# Building a nanobody interface on the DNA ligase of *Tetragenococcus muriaticus*

The target is DNA ligase from *Tetragenococcus muriaticus*, an enzyme that seals breaks in DNA; the chain used here may be only one of its domains. The site poses a mixed chemical problem. Its middle is largely hydrophobic, with I48, A51, L59, V69 and W70, while acidic residues D10, D47, E77 and D81 lie around it. A binder has to cover the greasy part and still satisfy the polar and charged groups beside it.

The binder is a nanobody, and both chains are numbered sequentially from their first residue. All gains, losses and ties below, like the structures themselves, are computational estimates, not measurements.

Target: MAEVDSVFKDQTVVLTGKLNHYTRADAKNRIENLGGKVTESVSQSTDIVVAGEDAGSKLTKAQDLNITVWNEDQMVEAFEDSST

Starting nanobody: QVQLQESGGGLVQTGGSLRLSCKASGRTLLLNAIAWSRQAPGKQREFVASINVAFGFTYYSGSVKGRFTVSRDNAKETVYLQMNDLKPEDSAVYYCAADVPGKRRRRGGDYDYWGRGTQVTVSS

The two are predicted to dock like this:
């Protein structure tokens, strides 16, 4: 397989809120397989926050830091575009 | 590819209102945000407002907060900028812009796609 060209490659991702199609563990594993890093805290180094239902203060922090915010459906779409 | 097309600009009196539209087409599913920026002659382009595609969160520059409203329709093809209580300082070319996730962290200047702009002129 050629090197994966993924939106997640070398990206720091935070998962927050309730996901409907993935458990957080499964989403983490998939993001890591695509070259991303999953962390628990939103910081200046965070590239993407994936927010499910009832996402709370981590989503608010992402807005304040102008970090990319996706819903779960967008994450799933990105998995499909980035699968190899 | 994402294409953005602005419309709704024109001439309006001070205190008046105007609504701009931005139609987005192409592969829009992975966009993070759609935003409005503006540029007056001799000035740098400045951020006006943005709306997050996923959740509809909005952000406004201090100069327009309380007067402008950004919104998106249910079809997700069009983003609007409702501009109320317009002032001569709001006169500018208004641009629609959009970003994809990941590498874009600066507000106002780091968008991946830009429209051609629409002129808004606010007279005394």
């Amino acid at each position: 397989m050629a090197e994966v060209d993924s939106v997640f490659k070398d990206q720091t991702v935070v998962l927050t809120g309730k996901l409907n199609h993935y458990t957080r563990a499964d989403a983490k594993n998939r993001i890591e397989n695509l070259g991303g890093k999953v962390t628990e805290s939103v910081s200046q180094s965070t590239d993407i926050v994936v927010a499910g239902e009832d996402a709370g203060s981590k989503l608010t922090k992402a807005q304040d830091l102008n970090i990319t915010v996706w819903n779960e459906d967008q994450m799933v779409e990105a998995f499909e575009d980035s699968s190899t | 590819q994402v294409q953005l097309q602005e419309s709704g600009g024109g001439l309006v009196q001070t205190g008046g209102s105007l609504r701009l539209s931005c139609k987005a087409s192409g592969r829009t599913l992975l966009l993070n945000a759609i935003a409005w920026s503006r540029q007056a002659p001799g000035k740098q382009r400045e951020f006006v407002a943005s709306i997050n595609v996923a959740f509809g969160f909005t952000y406004y520059s201090g100069s327009v907060k309380g007067r402008f409203t950004v919104s998106r329709d249910n079809a997700k093809e069009t983003v609007y900028l409702q501009m109320n209580d317009l002032k001569p300082e709001d006169s500018a070319v208004y641009y629609c812009a959009a970003d994809v996730p990941g590498k874009r962290r600066r507000r106002g200047g780091d968008y991946d796609y830009w429209g051609r702009g629409t002129q808004v002129t606010v007279s005394s």

In the starting model, CDR1 lies along target residues W70, Q74 and E77, CDR2 covers A51, L59 and V69, and CDR3 reaches I48, D47 and N66. This was the first working design, and each set of mutations was made on the best design so far.

## 1. L30I + L31A + R107Y

This design scored below the working design, which stayed unchanged. In CDR1, L30 had packed on the target's W70, E77 and A78, and both L30 and L31 made backbone H-bonds, to W70 and Q74. In CDR3, R107 had H-bonded to N66 and packed on it. The new complex was not modelled with confidence, so the replacement contacts are unknown. Losing leucine bulk at 31 and arginine's charge at 107 may both have mattered, but the three mutations can't be separated.

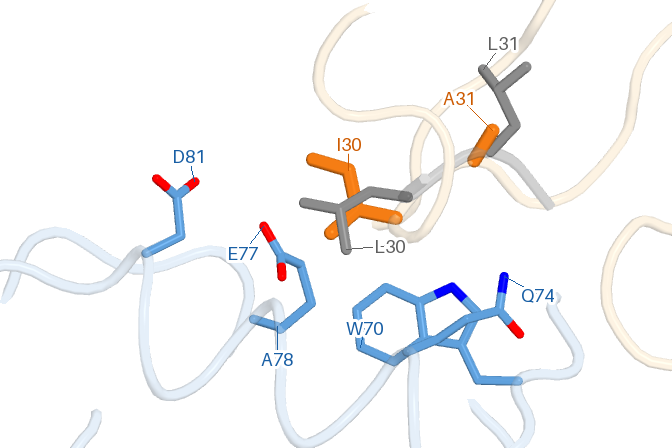
L30I and L31A in CDR1, with target residues W70, Q74, E77, A78 and D81; old side chains are gray, new ones orange and the target's blue. Only one of the repeated predictions is pictured each time, with dashes for its possible hydrogen bonds; a bond that most other predictions lack is treated as absent in the text.

## 2. L30G + V53P

The pair scored far below the working design, so neither mutation was kept. L30 had been a hydrophobic contact for W70, E77 and A78, whereas V53 in CDR2 had only grazed Q74. Glycine has no side chain to pack with, which probably accounts for part of the predicted loss. Proline at 53 may have contributed too, and no reliable model shows how the pair would sit.

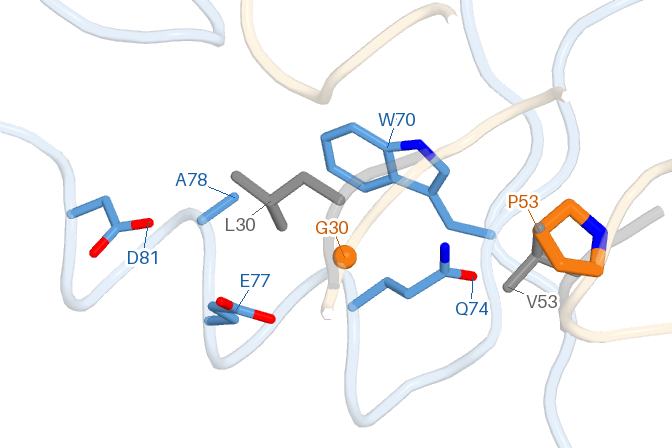
L30G and V53P, with target residues W70, Q74, E77, A78 and D81.

## 3. F55I

On its own, F55I is expected to hurt binding, and F55 was retained. This CDR2 phenylalanine had packed on A51, V69 and N71 of the target. Isoleucine is also hydrophobic but smaller, so it may fill the same space less well. That is only an inference, since the mutant's position on the target was uncertain.

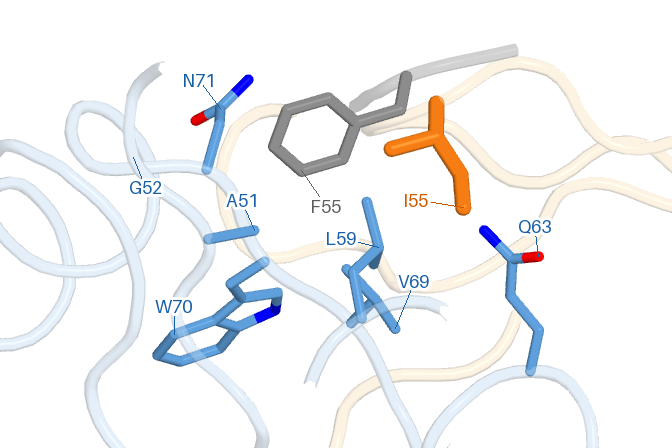
F55I in CDR2, with target residues A51, G52, L59, Q63, V69, W70 and N71.

## 4. F57S

Here too the score fell below that of the working design, which went forward with F57. The phenylalanine, near the end of CDR2, had packed on the target's L59 and Q63. Serine is small and polar and offers little to a leucine, a likely reason for the predicted loss. The model gave no dependable view of S57.

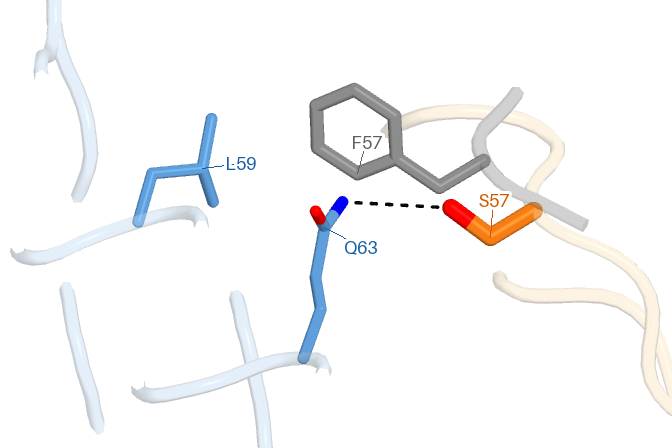
F57S in CDR2, with target residues L59 and Q63.

## 5. L29K + N52S

This combination scored below the working design and was dropped. L29 in CDR1 had made a backbone H-bond to Q74, and N52 in CDR2 had used its side chain to H-bond to the backbone of V69. Lysine's positive charge might look suited to nearby E77, yet any such attraction did not rescue the design. With no trustworthy pose and two changes at once, the source of the loss stays open.

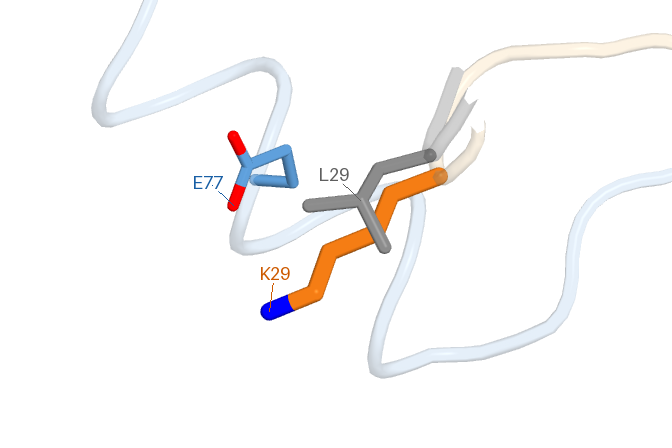
L29K in CDR1, with target residue E77.

## 6. Y59R + G102A

The two mutations together scored above the working design and were both carried forward. Y59 in CDR2 had no steady contact with the target; R59 H-bonded through its side chain to the backbone of Q63. In CDR3, G102 had only brushed the target, while A102 made a backbone H-bond to Q11. Elsewhere, R27 lost its salt bridge with E77, and F57 exchanged packing on L59 for packing on V69. The added polar contacts may explain the gain, but the share of each mutation is unknown.

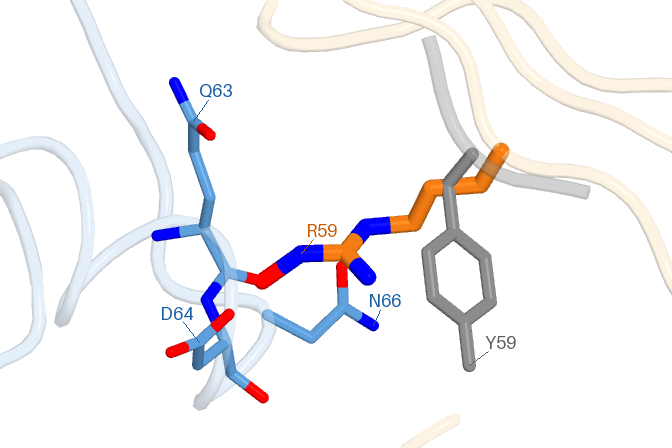
Y59R in CDR2, with target residues Q63, D64 and N66.

## 7. F55W

F55W scored below the working design, so phenylalanine stayed at 55. The contacts don't explain this: W55 still packed on A51, V69 and N71, added L59, and H-bonded through its side chain to the backbone of W70. Tryptophan's extra bulk may carry a cost that a list of contacts doesn't reveal.

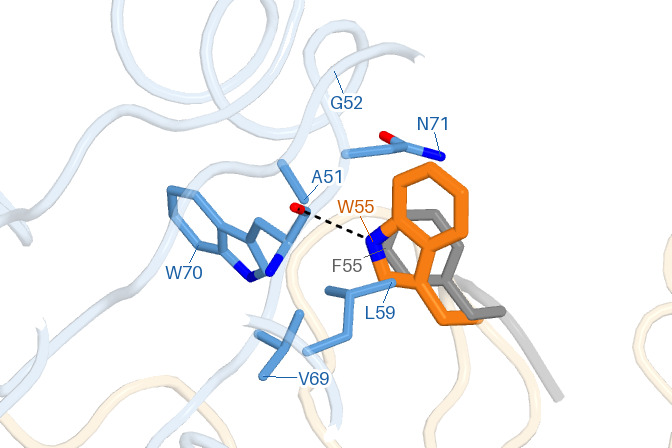
F55W in CDR2, with target residues A51, G52, L59, V69, W70 and N71.

## 8. L29F

This single mutation scored above the working design and became part of it. L29 had packed on the target's E77 and made a backbone H-bond to Q74. F29 kept both contacts and also packed on A78 and D81. Next to it, L30 gave up E77 and A78 but gained V7. The larger aromatic side chain probably covers more of this surface.

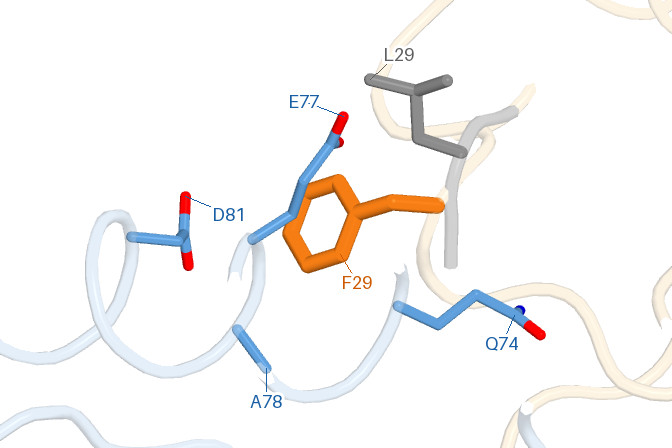
L29F in CDR1, with target residues Q74, E77, A78 and D81.

## 9. N32S

N32S scored far below the working design, and N32 was kept. The direct contacts give no reason: like the asparagine, S32 packed on T68 and H-bonded through its side chain to the backbone of V69. The changes came in CDR2, where N52 lost its H-bond to V69 and A54 its packing on W70, while F55 gained W70. Serine's shorter side chain may hold this region less well, though that is tentative.

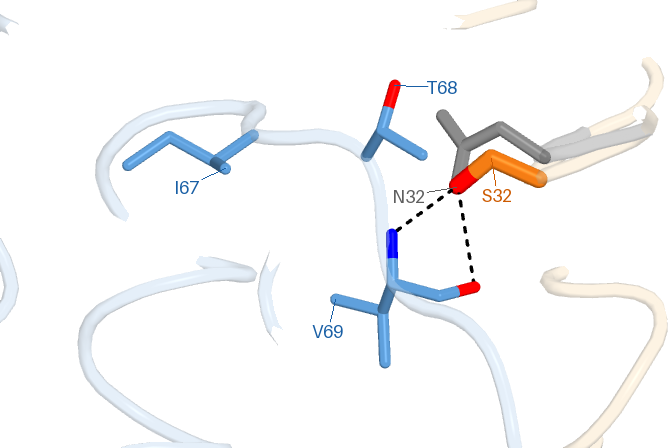
N32S in CDR1, with target residues I67, T68 and V69.

## 10. F55M + K103R + D110G

This design scored level with the working design, and nothing was carried over. M55 kept its packing on A51 but lost V69 and N71. The two CDR3 positions, 103 and 110, had no steady target contact before or after. Methionine is long, flexible and hydrophobic, which may be why it could stand in for phenylalanine at little predicted cost.

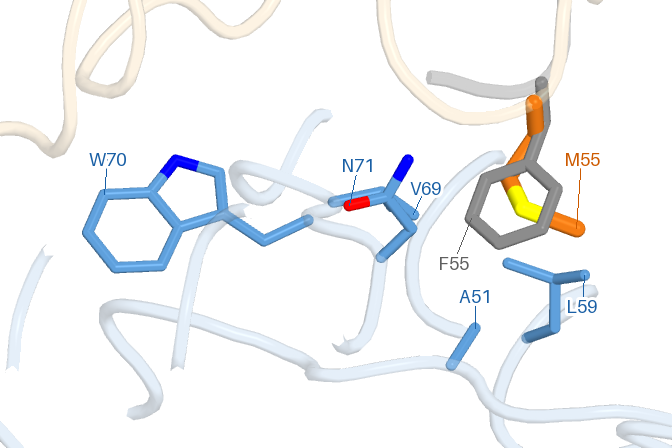
F55M from the triple mutant, with target residues A51, L59, V69, W70 and N71.

## 11. L31N + F55Y + F57W

The triple mutant scored far below the working design and was set aside. L31 had made a backbone H-bond to Q74, F55 had packed on A51, V69 and N71, and F57 on L59 and Q63. Both CDR2 changes kept an aromatic ring, while L31N replaced a hydrophobic side chain with a polar one. No reliable pose came out, so the loss can't be assigned to any of the three.

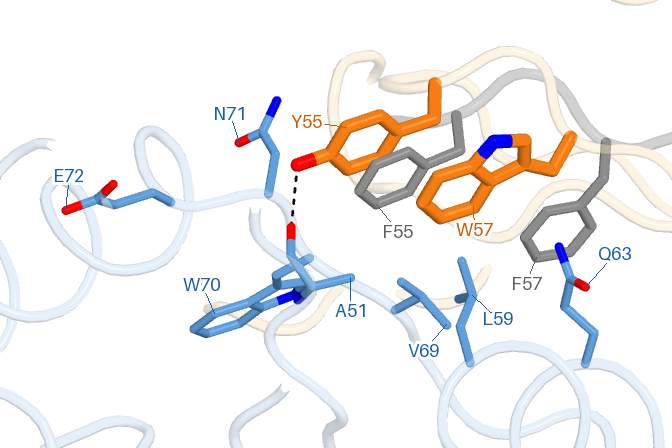
F55Y and F57W in CDR2, with target residues A51, L59, Q63, V69, W70, N71 and E72.

## 12. F55M + K103R

Without D110G, the other two mutations again scored about even with the working design, which was not updated. M55 packed on A51 and L59, and R103 came only loosely near S6, K9 and Q11. L30 lost its packing on W70. Since lysine and arginine are both positively charged, a small effect at 103 is unsurprising.

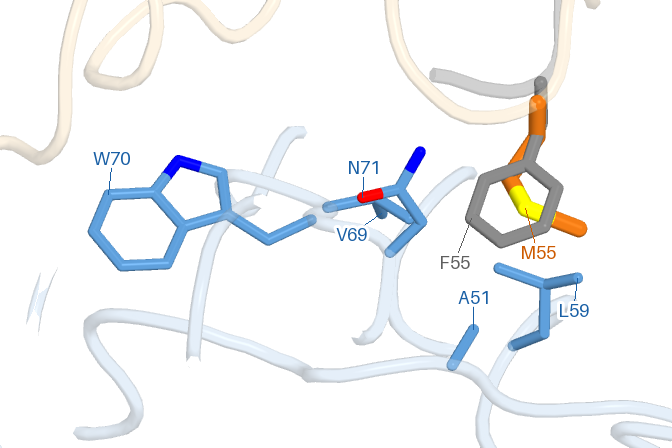
F55M from the double mutant, with target residues A51, L59, V69, W70 and N71.

## 13. L30Y

L30Y is expected to hurt binding, and L30 remained. Y30 kept every listed contact of the leucine: packing on V7 and W70, and the backbone H-bond to W70. The recorded loss was in CDR2, where R59 no longer H-bonded to Q63. Tyrosine's greater size and polarity may suit this spot poorly, but the contacts alone don't settle it.

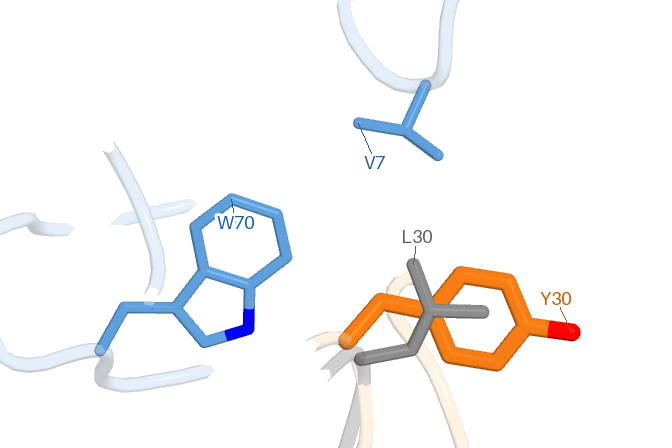
L30Y in CDR1, with target residues V7 and W70.

## 14. R59W + P101E

The pair scored below the working design and was not adopted. W59 lost the H-bond to Q63, and E101 barely met T68, where P101 had packed on I48, T68 and W70. The whole binder shifted, and L30 lost its contacts with V7 and W70. Putting a negative charge beside hydrophobic I48 and W70 is a plausible problem, though R59W may share the blame.

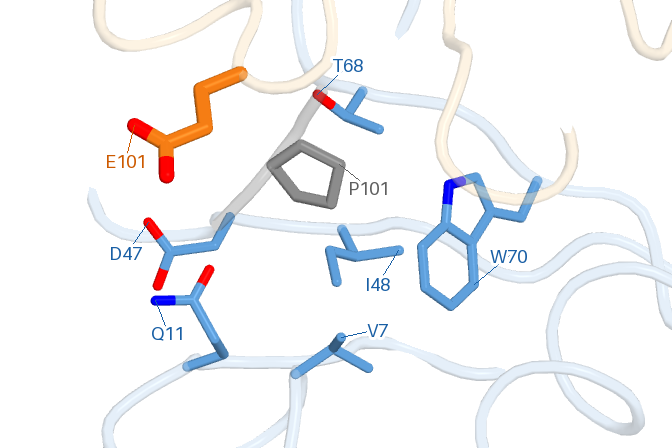
P101E in CDR3, with target residues V7, Q11, D47, I48, T68 and W70.

## 15. L31I + F55M + F57Y

Together these three scored above the working design, and all were carried forward. I31 kept the backbone H-bond to Q74. M55 packed on A51, L59 and N71, giving up V69, while Y57 held Q63 but not L59. Tyrosine keeps the aromatic ring and adds a polar group, which may suit Q63. F55M had twice come out neutral alongside other changes, so the gain may owe more to L31I, F57Y or the combination.

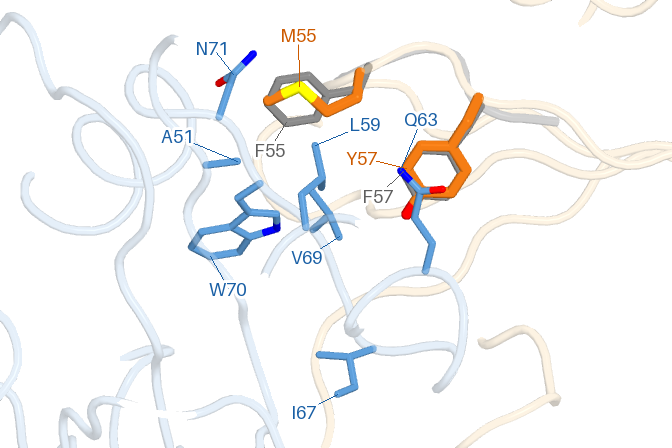
F55M and F57Y in CDR2, with target residues A51, L59, Q63, I67, V69, W70 and N71.

## 16. F29V + P101S + R104K

This design scored far below the working design, which was left alone. F29 had packed on E77, A78 and D81, and P101 on I48, T68 and W70; R104 had no steady contact. Valine and serine are both smaller than what they replaced, so lost packing is a reasonable guess. The mutant's pose was too uncertain to check it, and the effects can't be divided.

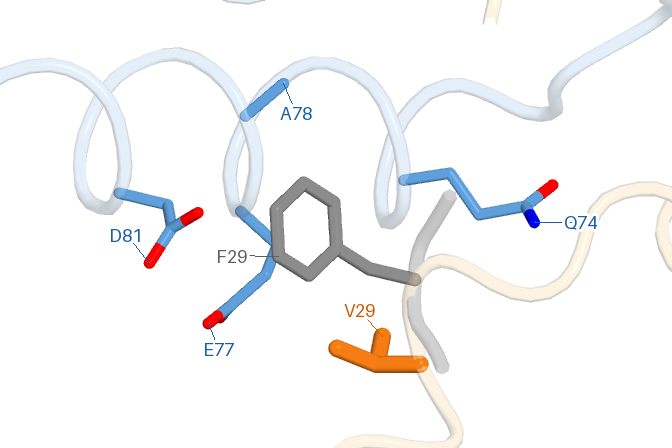
F29V in CDR1, with target residues Q74, E77, A78 and D81.

## 17. F29L

F29L also scored far below the working design, so F29 stayed. L29 kept the backbone H-bond to Q74 and packing on E77 but lost A78 and D81. The binder shifted, with L30 moving off V7 and onto Q74, E77 and A78. Leucine's smaller side chain probably anchors CDR1 less firmly here, in keeping with the gain from the reverse change, L29F.

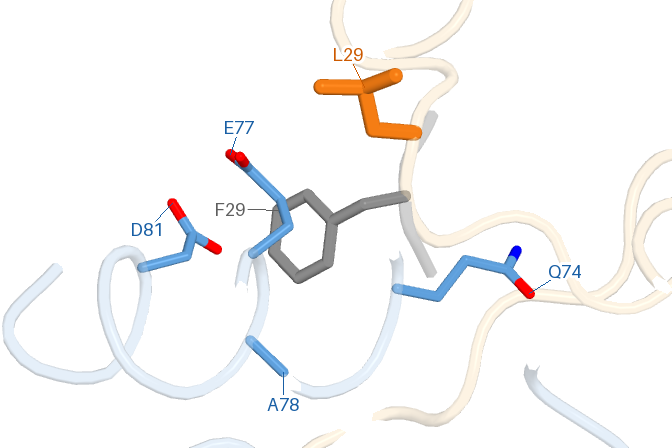
F29L in CDR1, with target residues Q74, E77, A78 and D81.

## The final design and what this target wants

The overall best is the design from trial 15, carrying L29F, L31I, F55M, F57Y, Y59R and G102A. It scored far above the starting design, with a confidently modelled interface.

Final nanobody: QVQLQESGGGLVQTGGSLRLSCKASGRTFLINAIAWSRQAPGKQREFVASINVAMGYTRYSGSVKGRFTVSRDNAKETVYLQMNDLKPEDSAVYYCAADVPAKRRRRGGDYDYWGRGTQVTVSS

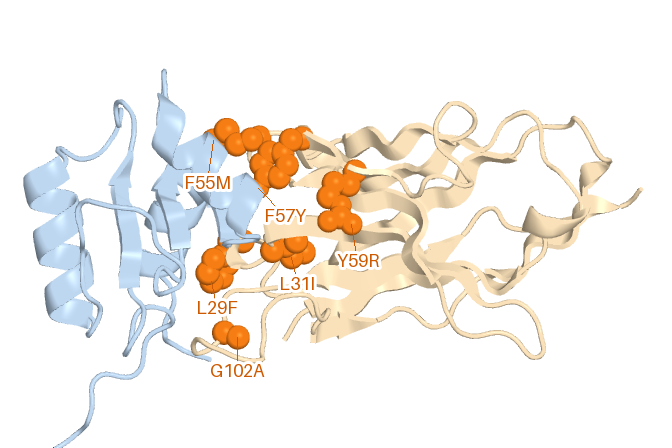
The whole final complex, with the target pale blue, the binder pale orange and the side chains that differ from the start shown as orange spheres.

The predictions favor a large aromatic side chain at 29, where phenylalanine packs on E77, A78 and D81; this is the best-supported lesson, because leucine lost to it in both directions. At 30 they favor leucine, which meets V7 in the final model, over tyrosine. Asparagine is favored at 32 over serine, even though the direct contacts look alike.

In CDR2, position 55 wants a hydrophobic side chain of the right shape: phenylalanine and methionine did well, while isoleucine and tryptophan did not. Position 57 appears to want an aromatic residue rather than serine. Tyrosine was part of a successful set and tryptophan part of a failed one, so neither is proven alone. N52 is worth keeping for its H-bond to V69, although it was changed only alongside L29K.

In CDR3, P101 packs on I48, T68 and W70, and both designs that replaced it, with glutamate or serine, fell, though always in company. Positive charge fits the acidic surroundings: the final model pairs R27 with D81 and K103 with D10. Y59R and G102A helped as a pair, yet neither appears among the main contacts of the final model, so their role remains uncertain.

What the predictions advise against is shrinking the side chain at 29, removing the one at 30, or putting a small polar residue at 57. They also warn that more contacts need not mean a better design, as F55W showed.